Student: A glutamate on one of the target's helices meets several binder residues at once. The target is the bacterial UPF0235 protein SAMN05660330_00324, and the binder is a nanobody.

Target: MPYLQSCKNGGVILELHVQPKASRTQISGLYGERLKVAVGSPPVDGKANKEIVSFFAKLLGVSKKNVEVVSGHKSRQKVVAVAGVAETAVRAQVKESMSCAG

Starting nanobody: QVQLQESGGGLVQPGGSLRLSCAASGFTLSIINYRWYRQAPGEEREFVAFIGRRTGVTNYADSVKGRFTISRDNGKNTLYLQMNSLKPEDTAVYFCVALDKGLRESWGQGTQVTVSS

The two are predicted to dock like this:
């Protein structure tokens, strides 16, 4: 998973490609070496960043304060840091979220 | 739609143990993980643990790490939460939750756990 890296402090880094105009926020696949994430708001909007923080906090079972957009605040290409969750749990939940089941 | 039914709650002394169960029925193919949340009186719901539906990979809130274990019975659609070394702070209604790919939640009715001398 080129879009997923561990940090020394036990957190993880996710490299995203953000796709706007979705009906709901979700992991929608891959875009090159980035994880494709659909959001409702435009990527340049602070709302998109909030949607992404809320999504990953909920997916990974951590507080929103443990999730931060650390790069690309106004870009389709964003980097998100997540603390308080093991890399193995993040890898598993991302894999489950890319299932084609319905 | 998935339906969830918790059981196993009760009154226990500090230091004691309980095992919660959650029976899942209905359509489960879109579910990505199962979870436990808890809610103490006057407080917001708090995440406790999740387990991946296909992978079996777990994660825990810091407040319960080393004391609680989430598990699933393969093929029986039953989720468990083993709670050891219980503290008064663990007193809450415990909810079983199924989370789908879009992060839509299906909730059980909850089961009361009370830890008191």
């Amino acid at each position: 998973m080129p879009y997923l890296q561990s940090c020394k402090n036990g957190g993880v880094i996710l490299e995203l490609h953000v796709q706007p105009k979705a009906s709901r926020t979700q992991i929608s696949g891959l875009y090159g070496e980035r994880l494709k994430v659909a959001v409702g708001s435009p990527p340049v909007d602070g709302k998109a960043n909030k949607e992404i923080v809320s999504f990953f906090a909920k997916l990974l079972g951590v507080s929103k304060k443990n999730v931060e957009v650390v790069s690309g605040h106004k870009s389709r290409q964003k980097v998100v840091a997540v603390a308080g969750v093991a890399e193995t749990a993040v890898r598993a939940q991302v894999k489950e979220s890319m299932s084609c089941a319905g | 739609q998935v339906q969830l039914q918790e059981s196993g709650g009760g009154l226990v002394q500090p230091g004691g143990s309980l095992r919660l169960s959650c029976a899942a029925s209905g359509f489960t193919l879109s579910i990505i993980n199962y979870r436990w949340y808890r809610q103490a009186p006057g407080e917001e719901r708090e995440f406790v643990a999740f387990i991946g539906r296909r992978t079996g990979v777990t994660n825990y809130a810091d407040s319960v790490k080393g004391r609680f274990t989430i598990s699933r019975d393969n093929g029986k659609n039953t989720l468990y939460l083993q709670m050891n070394s219980l503290k008064p702070e663990d007193t809450a209604v415990y909810f079983c939750v199924a989370l789908d790919k879009g992060l839509r939640e299906s909730w059980g009715q909850g089961t009361q756990v009370t830890v008191s001398s």

How do they fit together?

Tutor: Structures and binding changes alike are computed here, and no measurement confirms them. Numbering runs sequentially along each chain, without an antibody scheme. That glutamate is the target's Glu96, hydrogen-bonded by the nanobody's CDR2. CDR1 reaches target Gln93 and the backbone of Lys58 and Leu59, while CDR3 lies against target Phe55, Lys58 and Leu59. Each mutant is compared with the incumbent, the best design so far.

Student: What does Lys101Arg + Gly102Glu do in CDR3?

Tutor: The ranking is essentially unchanged, so the starting design stays. Arginine keeps the lysine's hydrogen bond to the backbone of target Ser99. Glu102 forms a salt bridge with target Arg24, which glycine only brushes, but that exposed charge pair seems to earn little.

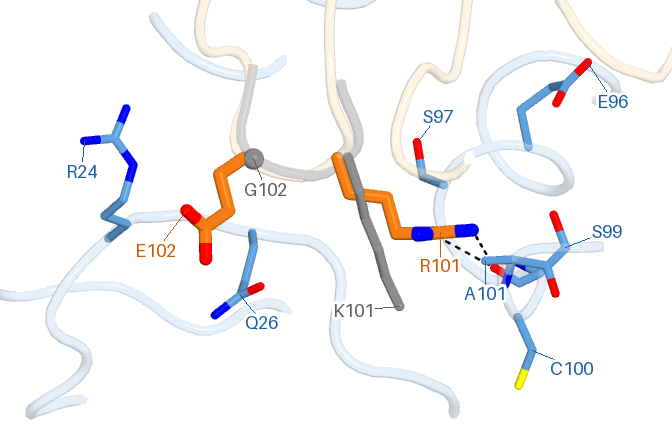
Lys101Arg + Gly102Glu near target Arg24 and Ser99, with old side chains gray, new ones orange and target residues blue. Here and below, any dashes link polar atoms that lie close in one sampled model; the description keeps to bonds found in a majority of the models.

Student: And Phe50Tyr + Asn59Glu in CDR2?

Tutor: A large predicted loss, with no reliable binding arrangement. In the incumbent, Phe50 rests against target Leu60 and Gln93, and Asn59 bonds to the Leu60 backbone. A hydroxyl may be awkward to bury there, and glutamate cannot donate a hydrogen bond as asparagine can.

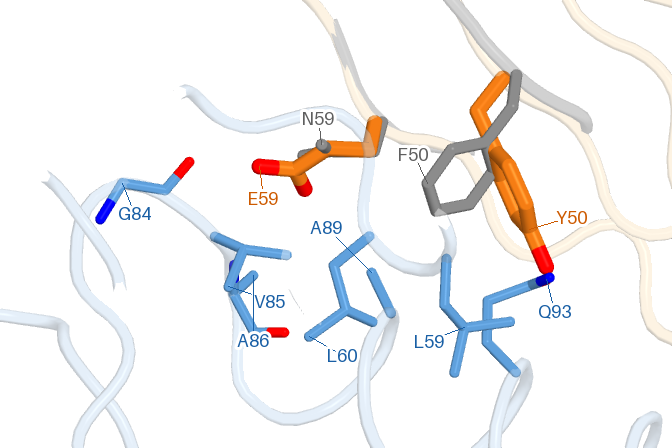
Phe50Tyr + Asn59Glu laid onto the earlier design's pose, near target Leu60 and Gln93.

Student: What about Asn59Phe + Leu103Pro?

Tutor: It ranks far lower, and its placement is uncertain. Phenylalanine cannot make Asn59's side-chain hydrogen bonds. Leu103, in CDR3, covers target Phe55, Lys58 and Leu59 and bonds to Lys58 through its backbone, whereas proline is shorter and has no backbone NH. Either edit could be responsible.

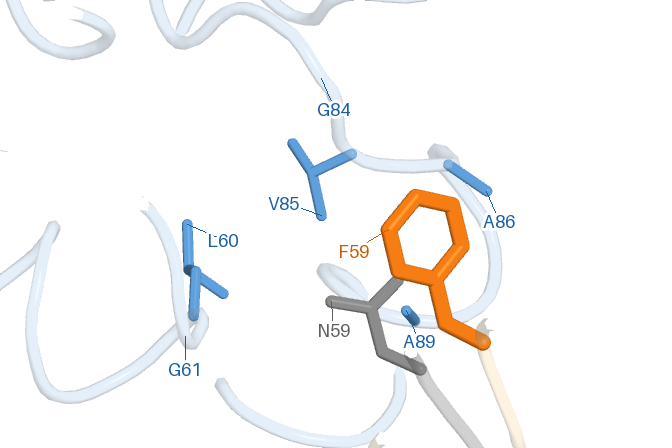
Asn59Phe near target Leu60, Gly61 and Val85.

Student: How does Gly52Thr + Asp100Thr fare?

Tutor: It is a predicted gain and becomes the incumbent. In CDR2, Gly52 hardly reaches the target, while threonine fits against target Ala92 and Gln93 and hydrogen-bonds to Glu96. Position 100, in CDR3, makes no lasting contact either way. Filling the gap at 52 is the likelier cause, though removing a negative charge could also matter.

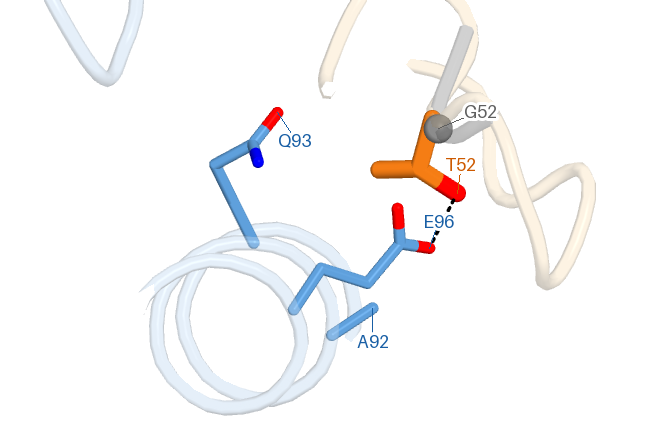
Gly52Thr beside target Ala92, Gln93 and Glu96.

Student: What happens with Thr55Ser, also in CDR2?

Tutor: This mutant is predicted to bind more tightly, and it is carried forward. Serine keeps threonine's backbone and side-chain hydrogen bonds to target Glu96, so the methyl group appears dispensable. Binder Glu105 also recovers a salt bridge with target Lys58, but the local contacts don't explain the gain.

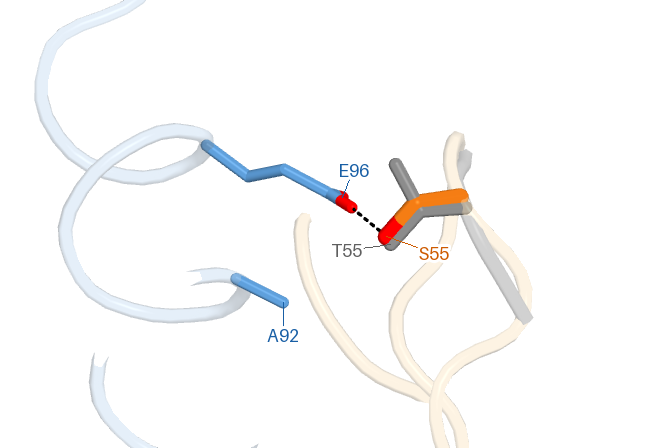
Thr55Ser beside target Ala92 and Glu96.

Student: And Leu29Ser + Val57Phe?

Tutor: The pair is predicted to be severely damaging, and no dependable complex emerges. Leu29, in CDR1, has no persistent target contact, though it may support its loop. Val57, in CDR2, sits against target Ala89 and Ala92, where a ring may be too bulky.

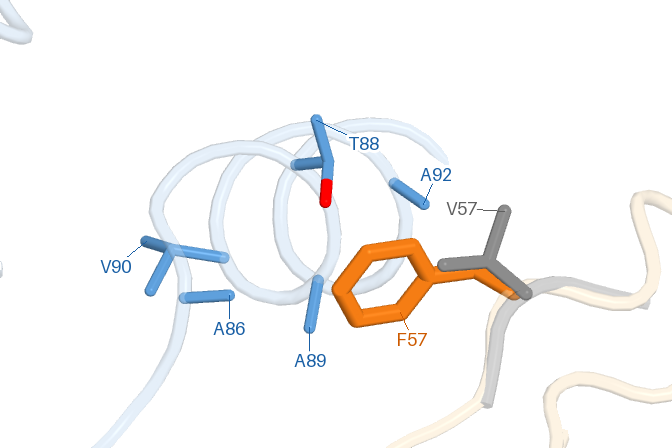
Val57Phe laid onto the earlier design's pose, near target Ala89 and Ala92.

Student: What about Asn33Gly + Leu103Phe?

Tutor: It ranks much lower. In CDR1, glycine gives up Asn33's hydrogen bond and packing with target Gln93. Phe103 still touches target Phe55 and Leu59, but trades Lys58 for Gln26 and Ser97, and binder Glu105 loses its salt bridge. The ring may displace CDR3, though both edits remove contacts.

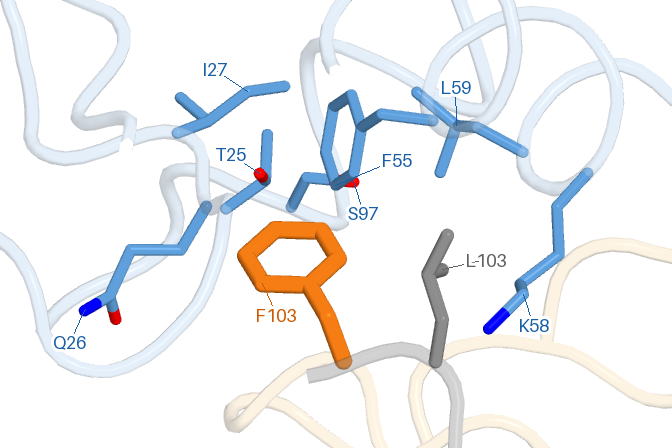
Leu103Phe among target Gln26, Phe55, Lys58, Leu59 and Ser97.

Student: What does Arg53His do in CDR2?

Tutor: It is predicted to be tolerated, with no advantage, so the incumbent stays. Both residues bond to target Glu96 through their backbone, which probably explains why the side chain matters little.

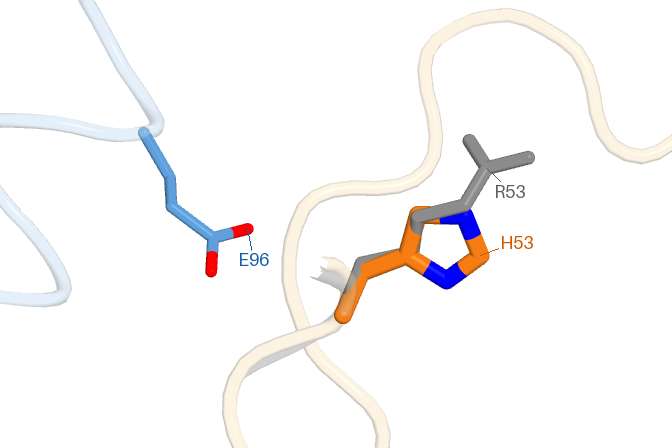
Arg53His beside target Glu96.

Student: And Lys101Gln + Gly102Gln?

Tutor: The two designs rank about level, and the edits are left behind. Gln101 drops the bond to the backbone of target Ser99, while Gln102 leans on target Arg24. These CDR3 positions again look permissive.

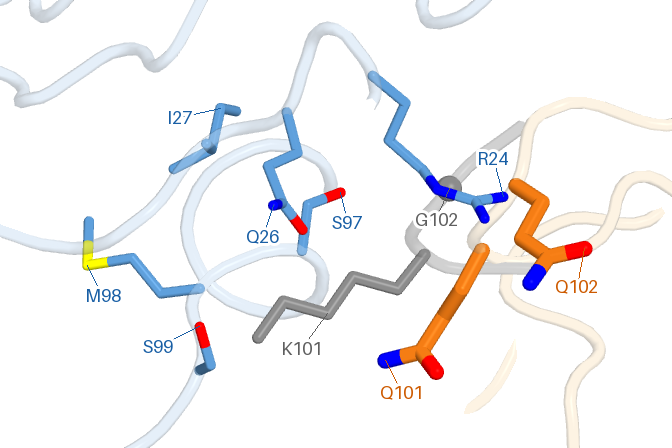
Lys101Gln + Gly102Gln near target Arg24 and Ser99.

Student: How does Thr52Tyr + Arg53Lys do?

Tutor: It is a heavy predicted loss, with no trustworthy pose. Position 53 binds through its backbone and accepts histidine, so suspicion falls on tyrosine. It probably overfills the space Thr52 occupies against target Ala92, Gln93 and Glu96.

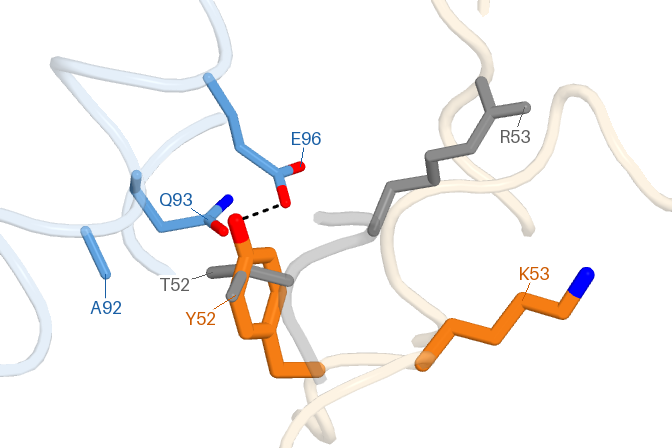
Thr52Tyr + Arg53Lys near target Ala92, Gln93 and Glu96.

Student: What about Thr52Leu + Val57Leu?

Tutor: This is predicted to bind far more weakly, again without a settled arrangement. Leucine lacks the hydroxyl Thr52 offers target Glu96, and both edits enlarge residues that already touch target Ala92. Crowding against that helix is a plausible cause.

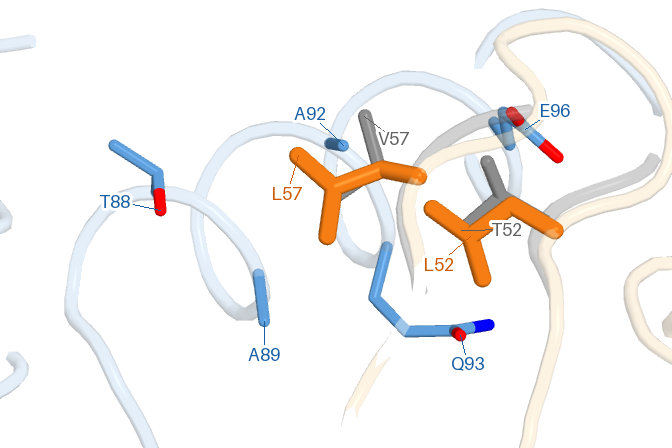
Thr52Leu + Val57Leu along target Ala89, Ala92 and Glu96.

Student: And Thr58Ala + Leu103Met?

Tutor: It ranks higher and takes over as incumbent. Position 58, in CDR2, only grazes target Ala89 before and after. Met103 keeps leucine's contacts with target Phe55, Lys58 and Leu59, and its flexible chain may fit them better. Nearby, binder Asn33 and Tyr37 gain bonds to the target backbone while Arg35 loses one. Neither edit can take sole credit.

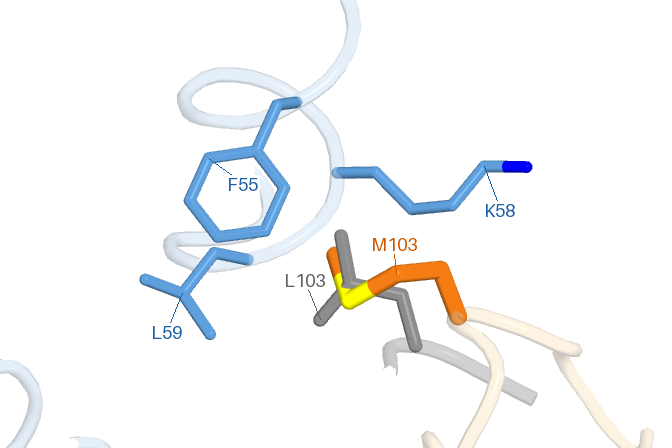
Leu103Met against target Phe55, Lys58 and Leu59.

Student: What comes of Thr52Ser + Gly102Asp?

Tutor: A predicted loss. Ser52 bonds to target Gln93 but gives up threonine's packing and its bond to Glu96, and binder Ser55 loses its side-chain bond to Glu96 too. Asp102 simply rests on target Arg24. Since position 102 accepts other polar residues, the missing methyl at 52 is the likelier problem.

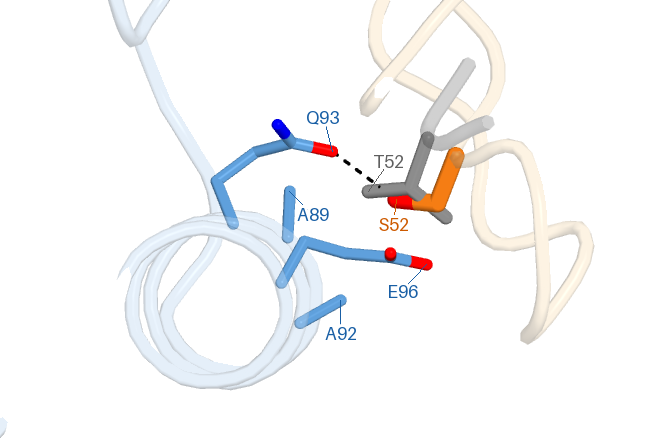
Thr52Ser near target Ala92, Gln93 and Glu96.

Student: And Arg35His + Met103Leu?

Tutor: These are predicted to be very damaging together. Arg35, in CDR1, hydrogen-bonds to the backbone of target Lys58, which the shorter histidine scarcely reaches. Leu103 keeps the packing, though not the backbone bond to Lys58. Earlier incumbents carry leucine there, so losing arginine probably accounts for most of the drop.

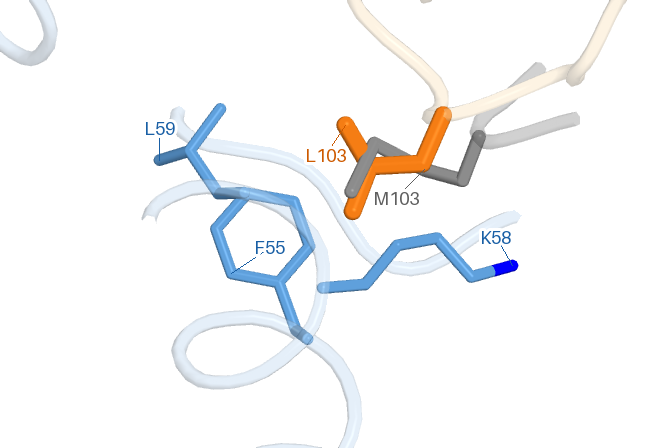
Met103Leu against target Phe55, Lys58 and Leu59.

Student: What about Ser55Gly + Gly102Ser?

Tutor: The mutant is predicted to bind more weakly. Gly55 loses serine's hydrogen bonds to target Glu96, and binder Thr52 loses its own as well. Ser102 only skims target Arg24 and Gln26, which points toward a loosened CDR2.

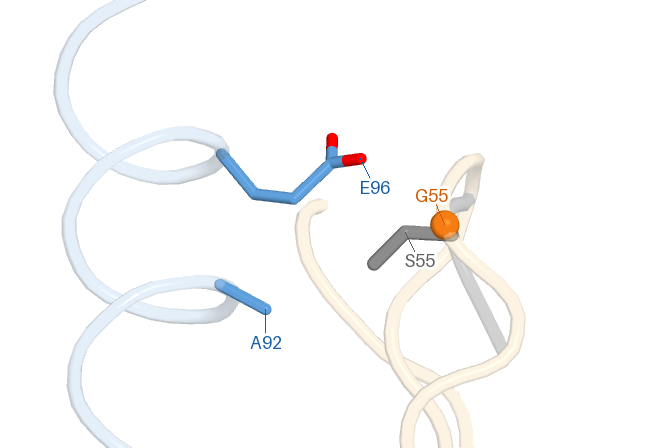
Ser55Gly beside target Ala92 and Glu96.

Student: How does Asn33Tyr + Ser55Gly compare?

Tutor: It ranks far below the incumbent, and its pose is unresolved. The previous mutant, also with Gly55, suffers less, so tyrosine probably adds harm. Asn33 bonds to target Gln93 and the Leu59 backbone, in a space that may not admit a ring.

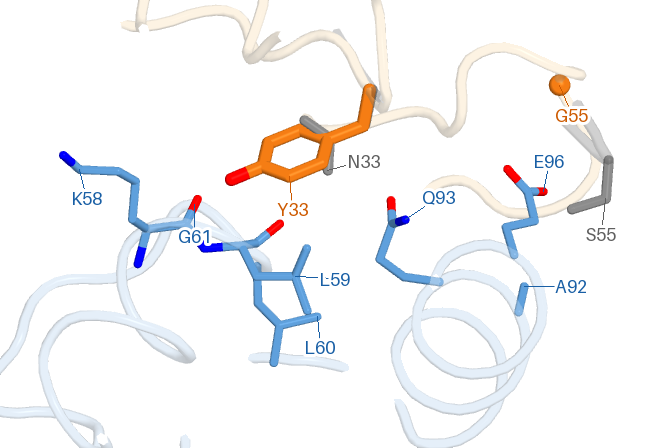
Asn33Tyr + Ser55Gly laid onto the earlier design's pose, near target Leu59, Gln93 and Glu96.

Student: And Asn33Asp + Ser55Gln?

Tutor: This pair is predicted to be advantageous and becomes the incumbent. Asp33 keeps the bond to target Gln93 but loses the one to the Leu59 backbone, which binder Arg35 picks up. Gln55 gives up serine's side-chain bond to target Glu96 and keeps the backbone one. It also packs against target Ala92 and Lys95 and bonds to the Ala92 backbone. That longer reach may outweigh the losses, which include Thr52's bond to Glu96, but neither edit is seen alone.

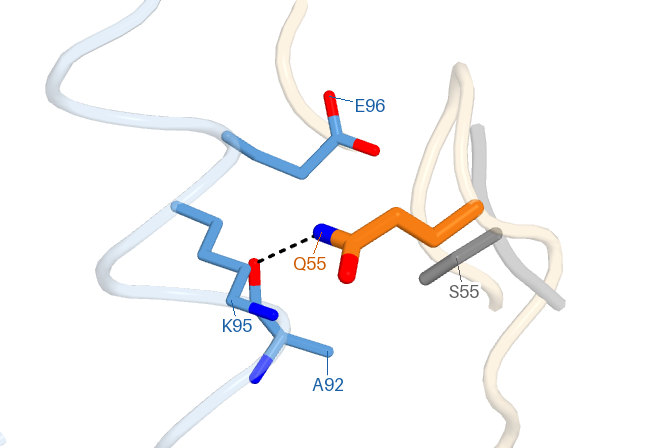
Ser55Gln beside target Ala92, Lys95 and Glu96.

Student: What does Leu29Thr + Glu105Gln do?

Tutor: It brings a steep predicted loss. In CDR3, Gln105 still touches target Lys58 but cannot form glutamate's salt bridge. Position 29 has little target contact either way. The lost charge is a natural suspect, although that bridge comes and goes in other designs, and both mutants that replace Leu29 rank far lower.

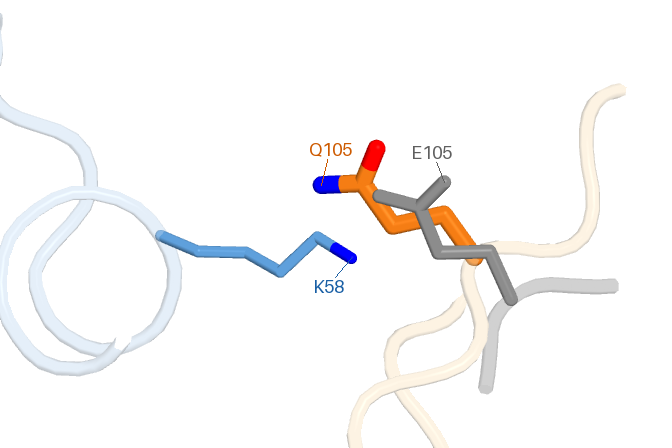
Glu105Gln beside target Lys58.

Student: And Ile32Met in CDR1?

Tutor: It ranks lower. Ile32 packs against target Glu96, whereas methionine shifts to Ser97, and binder Arg104 loses contact with target Arg24. The branched, stiffer isoleucine seems to suit this spot better.

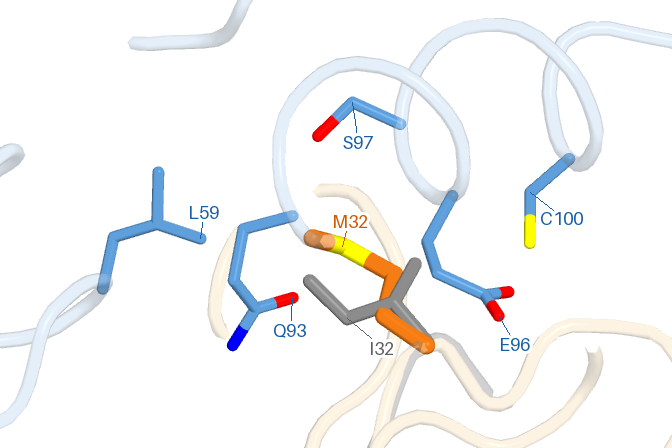
Ile32Met near target Glu96 and Ser97.

Student: Which design is best overall?

Tutor: The one carrying Asn33Asp + Gly52Thr + Thr55Gln + Thr58Ala + Asp100Thr + Leu103Met. It is predicted to bind far more tightly than the start, with a confidently modelled interface.

Final nanobody: QVQLQESGGGLVQPGGSLRLSCAASGFTLSIIDYRWYRQAPGEEREFVAFITRRQGVANYADSVKGRFTISRDNGKNTLYLQMNSLKPEDTAVYFCVALTKGMRESWGQGTQVTVSS

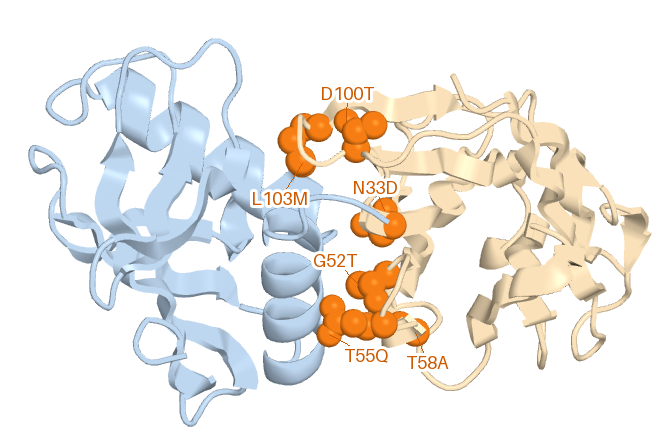
The whole final complex, with the target pale blue, the binder pale orange and side chains that differ from the start as orange spheres.

Student: So what does this target want from a binder?

Tutor: The predictions favor a close fit along two helices. Against target Ala92, Gln93 and Glu96, they favor isoleucine at binder position 32, a small polar residue at 33, threonine at 52, valine at 57 and a hydrogen-bonding residue at 55, where the best design has glutamine. Binder Arg54 adds a salt bridge to Glu96.

Against the target's Phe55, Lys58, Leu59 and Leu60, they favor Arg35 and Asn59 for backbone hydrogen bonds, Phe50 and a flexible aliphatic residue at 103 for packing, and Glu105 opposite the lysine. Binder positions 53, 101 and 102 allow more freedom.

They argue against rings at 33, 52, 57 and 103, proline at 103, glycine at 33 or 55, histidine at 35 and replacing Leu29. Those warnings come from paired edits, so each individual residue's share remains an inference.